The target is a putative AraC family transcriptional regulator from Chitinophagaceae, possibly a single domain of it.

Target sequence: MKPLLEKLPLEEDQSFVAKTFRTPHFEVPWHQHPELEIILFLEGEGNAFVGNHVGNFNSGDIFFLGANLPHTFQKATPGLVTAALVIQFLPDCCGKDLWEIPEGKALRNLLDNAACGLKVDPAIALALTPKLQRLEQINGFQRIIGLWDCLDFLSRYDHKSLSSKTMTGVSHKEQERLDSIFHYTIGHYAQGISLDAIAAHAGMSIPAFCHYFRKRTKKTYVEFLNEVRIGKACQQLVDTTKPITEIAFESGFNTLANFNKQFLKLKKMQPREYRNKFSDSRELAAPPQPADNWQAAGMKRYTRV

Starting minibinder: MSLIEELKDALEKIEKNGLSKRLRNRAYRALAEIMFNADDYSEEELEEVKQILDKYKGVSEHARNLAIAFILFLESR

A model of the two together, with the target as the first chain:
């Protein structure tokens, strides 16, 4: 069983993580952690699930995710390399009161807005890229200064809010229940999940569960489940050559008719059209083996997988 | 082909043929590499990059974002 919380290992002499991963086998499971996260996609494309938001990522995109905000990223294209620089830091990594100084107002606002997840404005993300990449190559207190420089830069601009604000301000107990529901759903979406089963998992009657879930997420559970299933189907459509009927049933739909209905509703195109548009085999055949040669001087090398 | 030439070629092709995923990624990667290695370029070369981006900023939203990004990068160095 995968843990509900997942975070990258922290070196003994470091107060936050900054690490680039480059792999043709990119998978980030649905998870959350107490650290805030900045993730920069250097290469690749796919789907982003942040709280109750379902969207896309492309190379050059940056997401800023608040503490304990559930998220996952799923590559869209089989065989293409995905490279992501991930920064994870606790809110108090440099002291509990630092955000409370008068000069910290813009930073506090940035952190508050990140609680729902932010997709950084495209031009700002591009400009921020070299600053983030330098975090891997600097050591000591200069790493802290570098992190603060990145946060200050971000704080000067507006960014796209992703998830519903109902995810912020929940109690620790309420957060655990909601996380349990999300984790169960991400782990079992391919199987039949009845309202009875998920309500029982949450320790609630069906009416109580439905009210609770809508109140906290602004979506019905069935709507959320369909979004998860269609997101996974999109991944399979671009990553494999499996028949669309097989993908529909493997994604957890009981009928092809319902799959097609939900897919059209959520993606505004048919599954075959989606595959043709985003599964360009010329692109997949052209890229060389994943390697570390795209890295600028001073970035960490990483192994192929 | 230098990274500056690669950037210019990608932007010229965007102007001629329209934005594609391949051309978007080519332009992004060239500029990102130039910015990361900016200390290896003369001020004249960085001004050349700025002029190239300014010339093509109107051909797509991506080209506009690259131009804005480079200005912001230079101001924050």
């Amino acid at each position: 069983m995968k843990p509900l919380l997942e975070k990258l290992p922290l070196e003994e002499d470091q107060s936050f993580v900054a690490k680039t991963f480059r792999t043709p086998h990119f998978e980030v499971p649905w998870h959350q952690h107490p650290e805030l996260e900045i993730i920069l996609f250097l290469e690749g494309e796919g789907n982003a699930f942040v709280g109750n938001h379902v969207g896309n990522f492309n190379s050059g995109d940056i997401f800023f995710l608040g503490a304990n905000l559930p998220h996952t990223f799923q590559k869209a294209t089989p065989g293409l390399v995905t490279a992501a620089l991930v920064i994870q830091f606790l809110p108090d990594c440099c002291g509990k009161d630092l955000w409370e100084i008068p000069e910290g107002k813009a930073l506090r606002n940035l952190l508050d807005n990140a609680a729902c997840g932010l997709k950084v404005d495209p031009a700002i993300a591009l400009a921020l890229t070299p600053k983030l990449q330098r975090l891997e190559q600097i050591n000591g207190f200069q790493r802290i200064i570098g992190l603060w420089d990145c946060l200050d830069f971000l704080s000067r601009y507006d960014h796209k809010s992703l998830s519903s604000k109902t995810m912020t301000g929940v109690s620790h107990k309420e957060q655990e229940r909601l996380d349990s529901i999300f984790h169960y759903t991400i782990g079992h979406y391919a199987q039949g999940i009845s309202l009875d089963a998920i309500a029982a998992h949450a320790g609630m009657s069906i009416p109580a569960f439905c009210h609770y879930f809508r109140k906290r997420t602004k979506k019905t559970y069935v709507e959320f489940l369909n979004e998860v299933r269609i997101g996974k189907a999109c991944q399979q459509l671009v990553d494999t050559t499996k028949p669309i009927t097989e993908i529909a049933f493997e994604s957890g739909f009981n009928t092809l008719a319902n799959f097609n209905k939900q897919f059209l509703k959520l993606k505004k195109m048919q599954p075959r059209e989606y595959r043709n548009k985003f599964s360009d085999s010329r692109e997949l055949a052209a890229p060389p083996q994943p390697a570390d040669n795209w890295q600028a001087a001073g970035m960490k090398r990483y192994t192929r997988v | 082909m230098s990274l500056i030439e690669e950037l210019k070629d990608a932007l010229e092709k965007i102007e001629k043929n329209g934005l594609s995923k391949r051309l978007r990624n080519r332009a992004y990667r060239a500029l990102a590499e130039i910015m990361f290695n900016a200390d290896d370029y003369s001020e004249e070369e960085l001004e050349e990059v700025k002029q190239i981006l300014d010339k093509y900023k109107g051909v797509s939203e991506h080209a506009r974002n690259l131009a804005i990004a480079f200005i912001l990068f230079l101001e924050s160095r």

All structures and binding outcomes here are computed predictions, and none has been checked by experiment.

The first step models R to H at position 24 and Y to W at position 28, and the pair appears to enhance binding. The binder shifts, and H24 gives up the arginine's hydrogen bond to the backbone of target S59. W28 keeps the tyrosine's contacts with target S59, G60 and L126 and also reaches L42. The larger ring plausibly covers this hydrophobic patch better, though neither mutation is tested alone. This design becomes the reference.

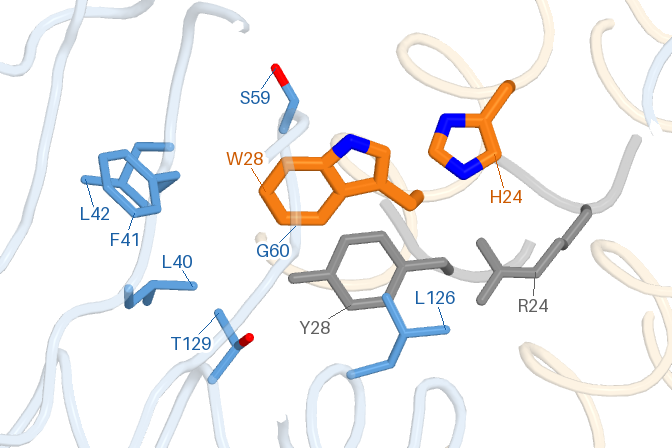
Y to W at position 28 and R to H at position 24 near target L42, S59, G60 and L126, with old side chains gray, new ones orange and target residues blue. Throughout, dashed lines are the polar contacts of just the one model drawn; the text counts only contacts that most of the models share.

If L to S at position 19 is introduced, binding is predicted to weaken. Neither version of this loop residue makes steady contact with the target, so the contacts do not explain the loss, although the pose moves. We keep the leucine.

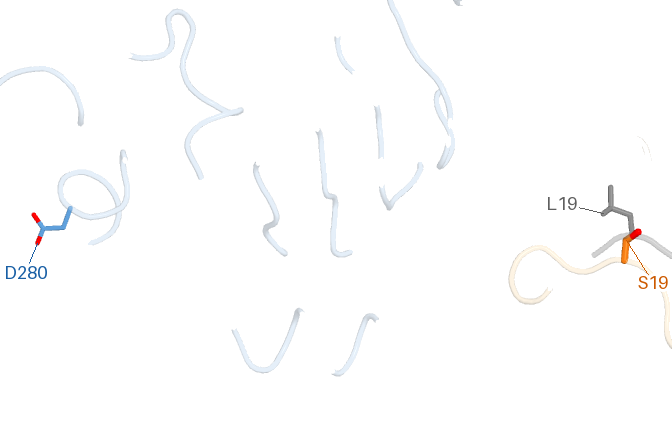
L to S at position 19, with target D280.

For the binder carrying N to S at position 17, R to K at position 22 and F to N at position 73, predicted association is strongly disfavored relative to the reference. Positions 17 and 22 stay off the target. In helix 4, F73 lies against target P130, whereas N73, in a shifted pose, hydrogen-bonds to the backbone of A127. Losing the ring against proline is a likely cost, but it is not isolated.

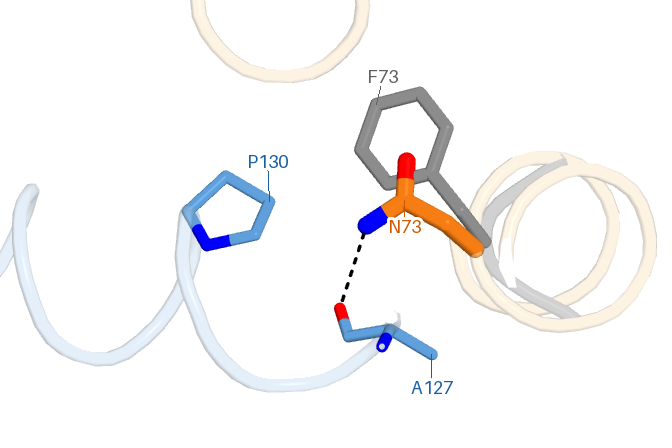
F to N at position 73, with target A127 and P130.

Next come R to M at position 29, I to F at position 68 and F to L at position 73, which appear to impair modeled binding severely. No reliable placement emerges, so there are no new contacts to read. In the reference, R29 only grazes the target, while I68 rests on target A123 and F73 on P130. Reshaping those helix 4 side chains may spoil the fit.

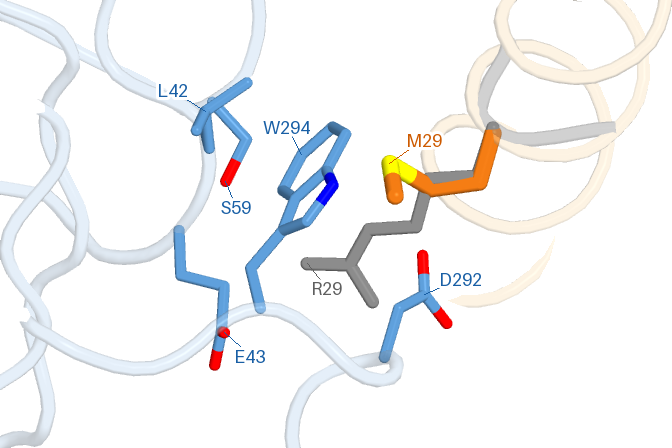
R to M at position 29, overlaid on the reference pose, with target L42, E43, S59 and W294.

With N to W at position 65, L to T at position 72 and S to A at position 76, binding is expected to weaken sharply. Again the complex is too uncertain to interpret. Tryptophan adds bulk where N65 meets target A123, threonine shortens a lightly engaged leucine, and alanine alters a serine that sits against target F153. Any of these could contribute.

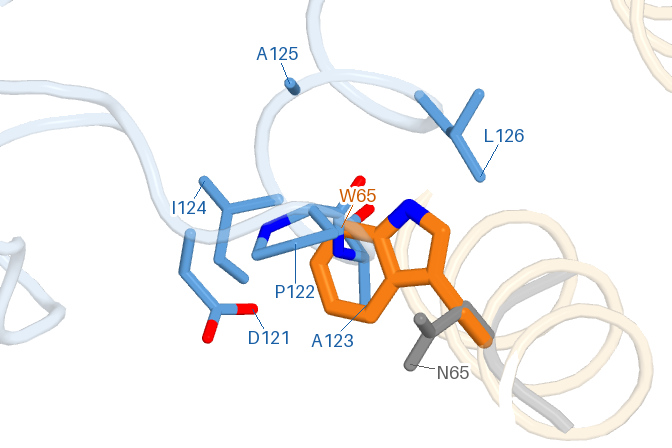
N to W at position 65, overlaid on the reference pose, with target P122, A123 and I124.

For F to E at position 36 with N to W at position 65, computed association falls far below the reference, and the binder finds no convincing position. F36, in helix 2, normally lies across target P130, Q133, R134 and Q137. Glutamate might pair with R134, but it removes a broad nonpolar face. Its effect cannot be separated from that of W65.

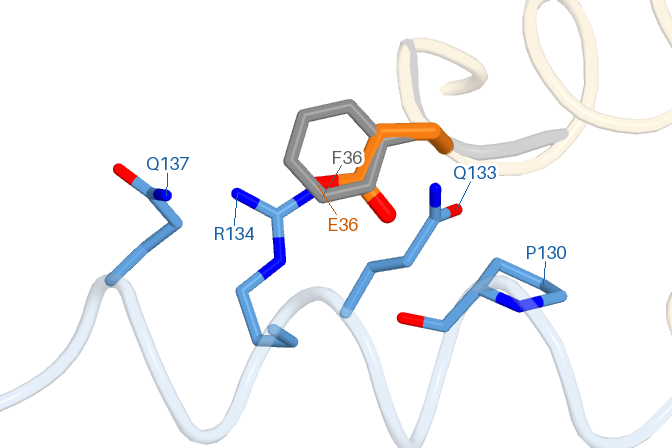
F to E at position 36, overlaid on the reference pose, with target P130, Q133, R134 and Q137.

Modeled alone, L to D at position 66 appears to impair binding greatly. Both side chains contact target L126, but the binder shifts, W28 leaves target S59, and M35 settles against L126 and A127. A carboxylate pressed against leucine probably sheds water without gaining a polar partner, so this looks like a hydrophobic position.

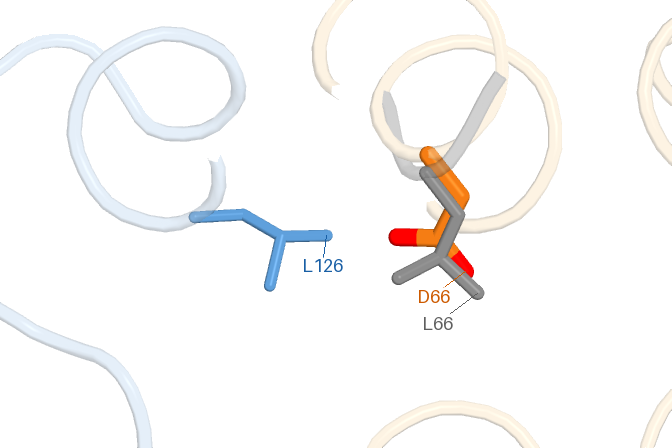
L to D at position 66, with target L126.

If F to A at position 36 is introduced, predicted binding weakens. The methyl group just brushes target P130, the contacts with Q133, R134 and Q137 disappear, and the pose changes. The ring evidently supplies useful surface in this reference.

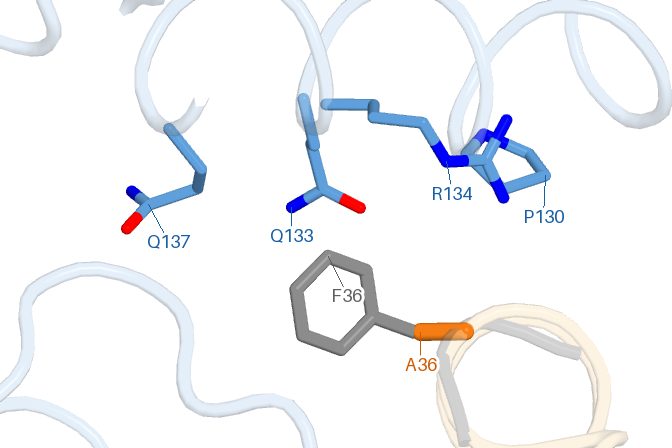
F to A at position 36, with target P130, Q133, R134 and Q137.

For the binder carrying F to W at position 36, predicted association is also disfavored. Tryptophan reaches the same target residues as phenylalanine, but from a shifted pose. Taken with the alanine result, this suggests that shape matters here and that extra bulk does not help.

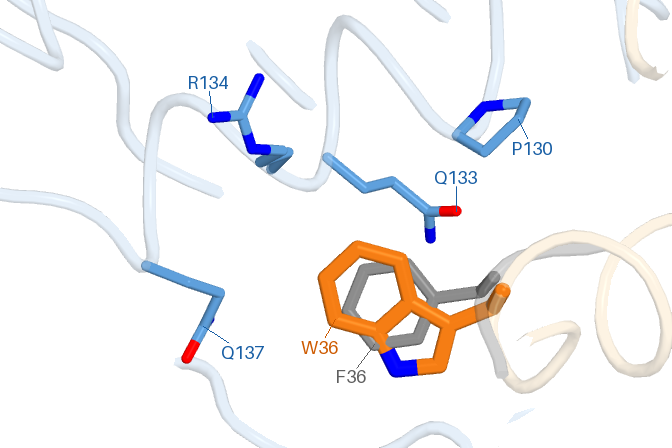
F to W at position 36, with target P130, Q133, R134 and Q137.

The next step models G to N at position 18 and N to F at position 65, and binding appears to suffer badly, with no dependable pose. A ring at 65 may crowd target A123. Equally, G18 makes no steady target contact but may allow a loop conformation that asparagine resists.

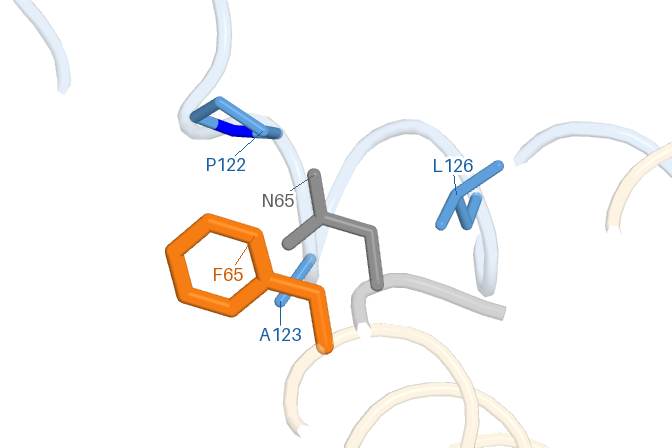
N to F at position 65, with target P122, A123 and L126.

If N to D at position 65 and L to W at position 72 are introduced, binding is predicted to weaken drastically. The placement is again unresolved. Aspartate is about the size of asparagine, so crowding at 65 cannot explain every loss. Its charge beside target A123 may hurt, or W72 may not fit where leucine skims target I124, A127, F153 and Y157.

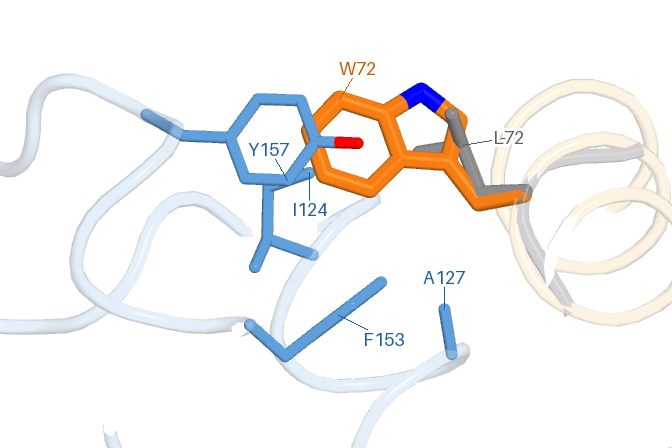
L to W at position 72, overlaid on the reference pose, with target I124, A127, F153 and Y157.

With N to D at position 25, E to K at position 33 and N to Y at position 37, all in helix 2, computed association is favored over the reference. D25 hydrogen-bonds to target S59, which the asparagine hardly reaches. Binder K21 gains hydrogen bonds to target N58 and S59, while S76 loses its backbone bond to target K131. Positions 33 and 37 make no steady contact, so a carboxylate accepting the serine hydroxyl is the most direct explanation, though unproven. All three mutations enter the reference.

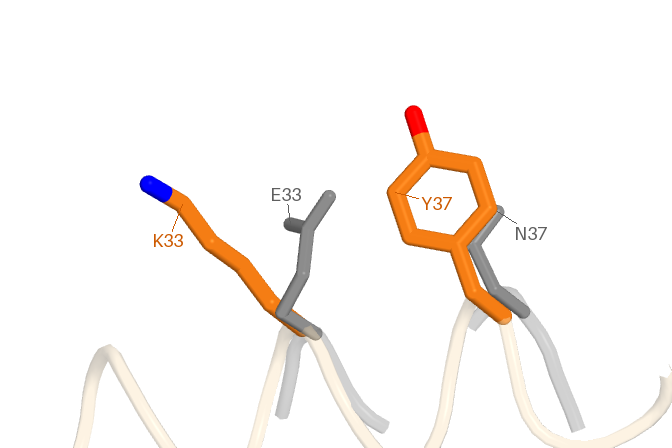
E to K at position 33 and N to Y at position 37, with no target residue near enough to draw.

Here we model A to G at position 69, and it appears to enhance binding. The alanine sits against target L126 and A127, which glycine scarcely touches. Binder L31 and M35 now reach L126, and F73 reaches A127. In exchange, W28 leaves L126, F36 leaves P130, and K21 loses its bond to S59. Glycine usually costs helix stability, but removing the methyl may let the neighbors seat better. G69 joins the reference.

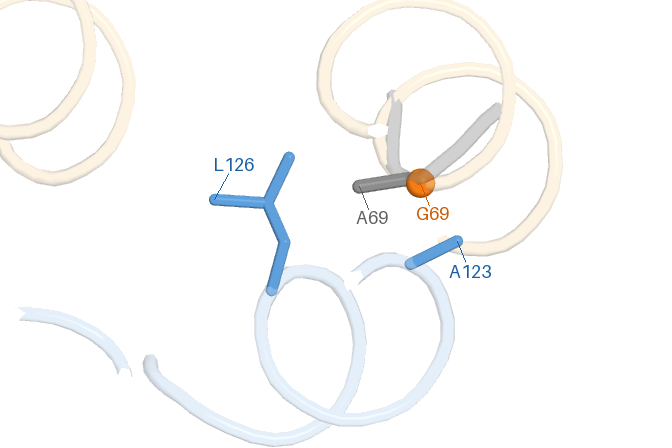
A to G at position 69, with the old binder overlaid on the new pose beside target A123 and L126.

If R to K at position 22, K to E at position 33 and F to Q at position 36 are introduced, predicted binding stays about the same. K22 loses a glancing contact, and position 33 remains off the target. In a shifted pose, Q36 keeps target Q133 but loses the packing and backbone hydrogen bond with R134, while W28 regains target S59. The ring may matter less now that it has left P130. The reference stands.

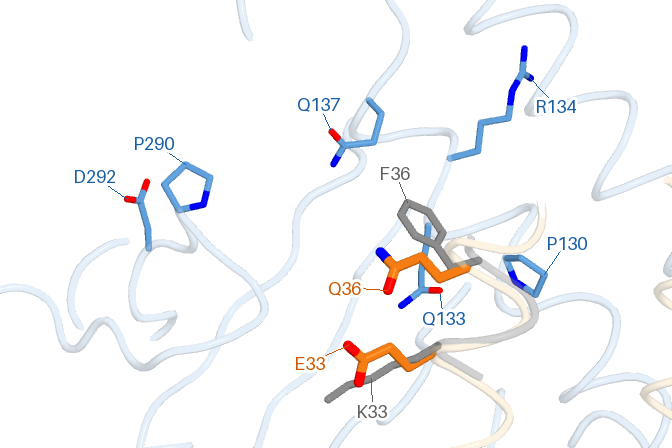
F to Q at position 36 and K to E at position 33, with target P130, Q133, R134 and Q137.

For S to D at position 20, K to N at position 21 and R to Y at position 22, modeled association is on par with the reference. The binder shifts and loses its backbone hydrogen bonds to target F278 and S279. However, N21 hydrogen-bonds to target E45 and N58, and H24 to the backbone of S59. These polar contacts seem to trade evenly, and nothing is carried forward.

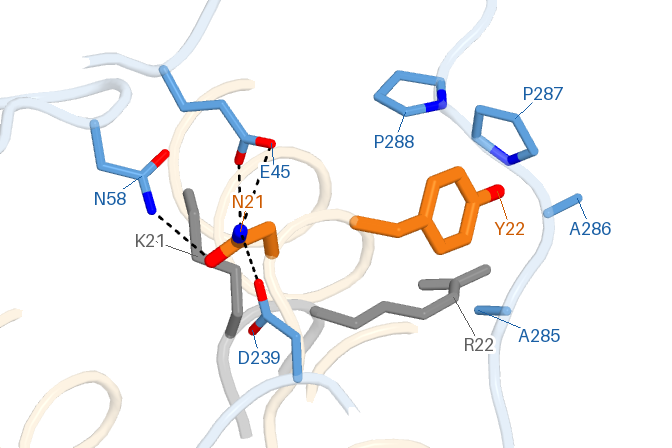
K to N at position 21 and R to Y at position 22, with target E45 and N58.

Modeling L to W at position 31 with M to Q at position 35 appears to impair binding heavily. W31 still meets target L126, but Q35 keeps only P130, and F73 loses target A127. New contacts elsewhere, including a salt bridge from K21 to target E45, do not compensate. Added bulk, added polarity or both probably disturb the packing around L126.

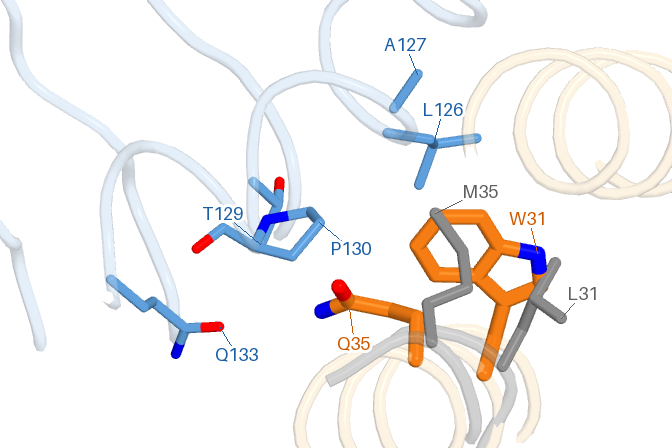
L to W at position 31 and M to Q at position 35, with target L126, A127 and P130.

If R to S at position 29 and F to Q at position 36 are introduced, binding is expected to stay about the same. The pose moves, S29 loses the arginine's faint contacts with target E43 and W294, and Q36 again holds only Q133. Glutamine thus looks tolerable in both combinations tested, and the reference is unchanged.

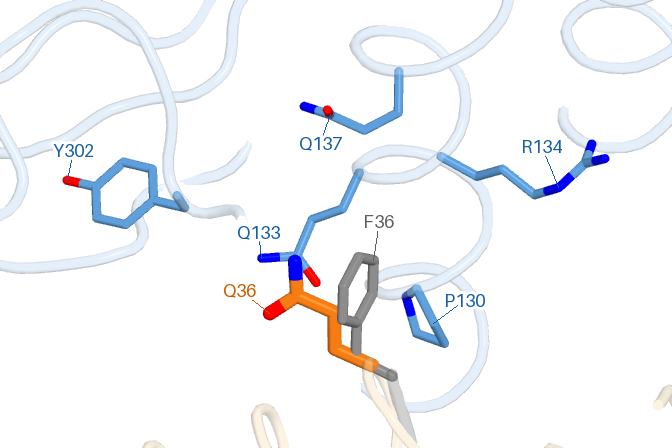
F to Q at position 36, with target P130, Q133, R134 and Q137.

The best design overall carries H24, D25, W28, K33, Y37 and G69. Its interface is modeled with confidence, and it is predicted to bind far better than the start.

Final sequence: MSLIEELKDALEKIEKNGLSKRLHDRAWRALAKIMFYADDYSEEELEEVKQILDKYKGVSEHARNLAIGFILFLESR

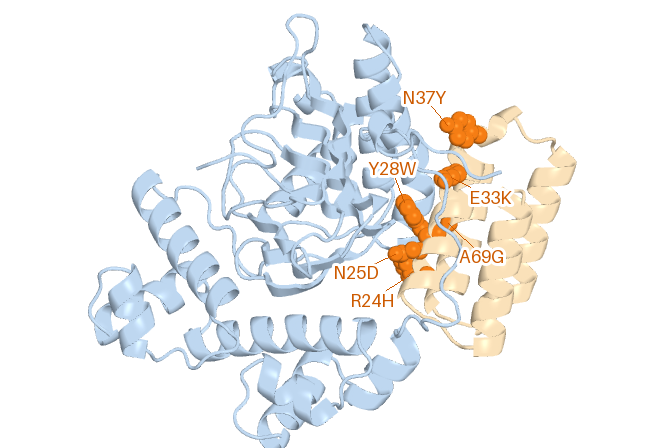
The final complex, with the target pale blue, the binder pale orange and side chains that differ from the start as orange spheres.

The predictions favor a close, largely nonpolar fit along the target helix running from P122 to R134. Binder L31, M35 and L66 gather on target L126, I68 and L72 meet A123 and I124, and F73 covers A127 and P130, with glycine preferred to alanine at 69. At position 36, phenylalanine does better than alanine or tryptophan, although glutamine seems acceptable alongside G69.

Beside this helix, the favored binder places a large aromatic at 28 against target L42 and G60, a hydrogen-bond acceptor at 25 for S59, and a polar side chain at 21 for E45 and N58. The models argue against a charge at 66 and against serine in place of L19, which ends up resting on target F278. More tentatively, since these mutations always come with others, they discourage replacing N65 or F73, enlarging 31, 68 or 72, and making 35 polar.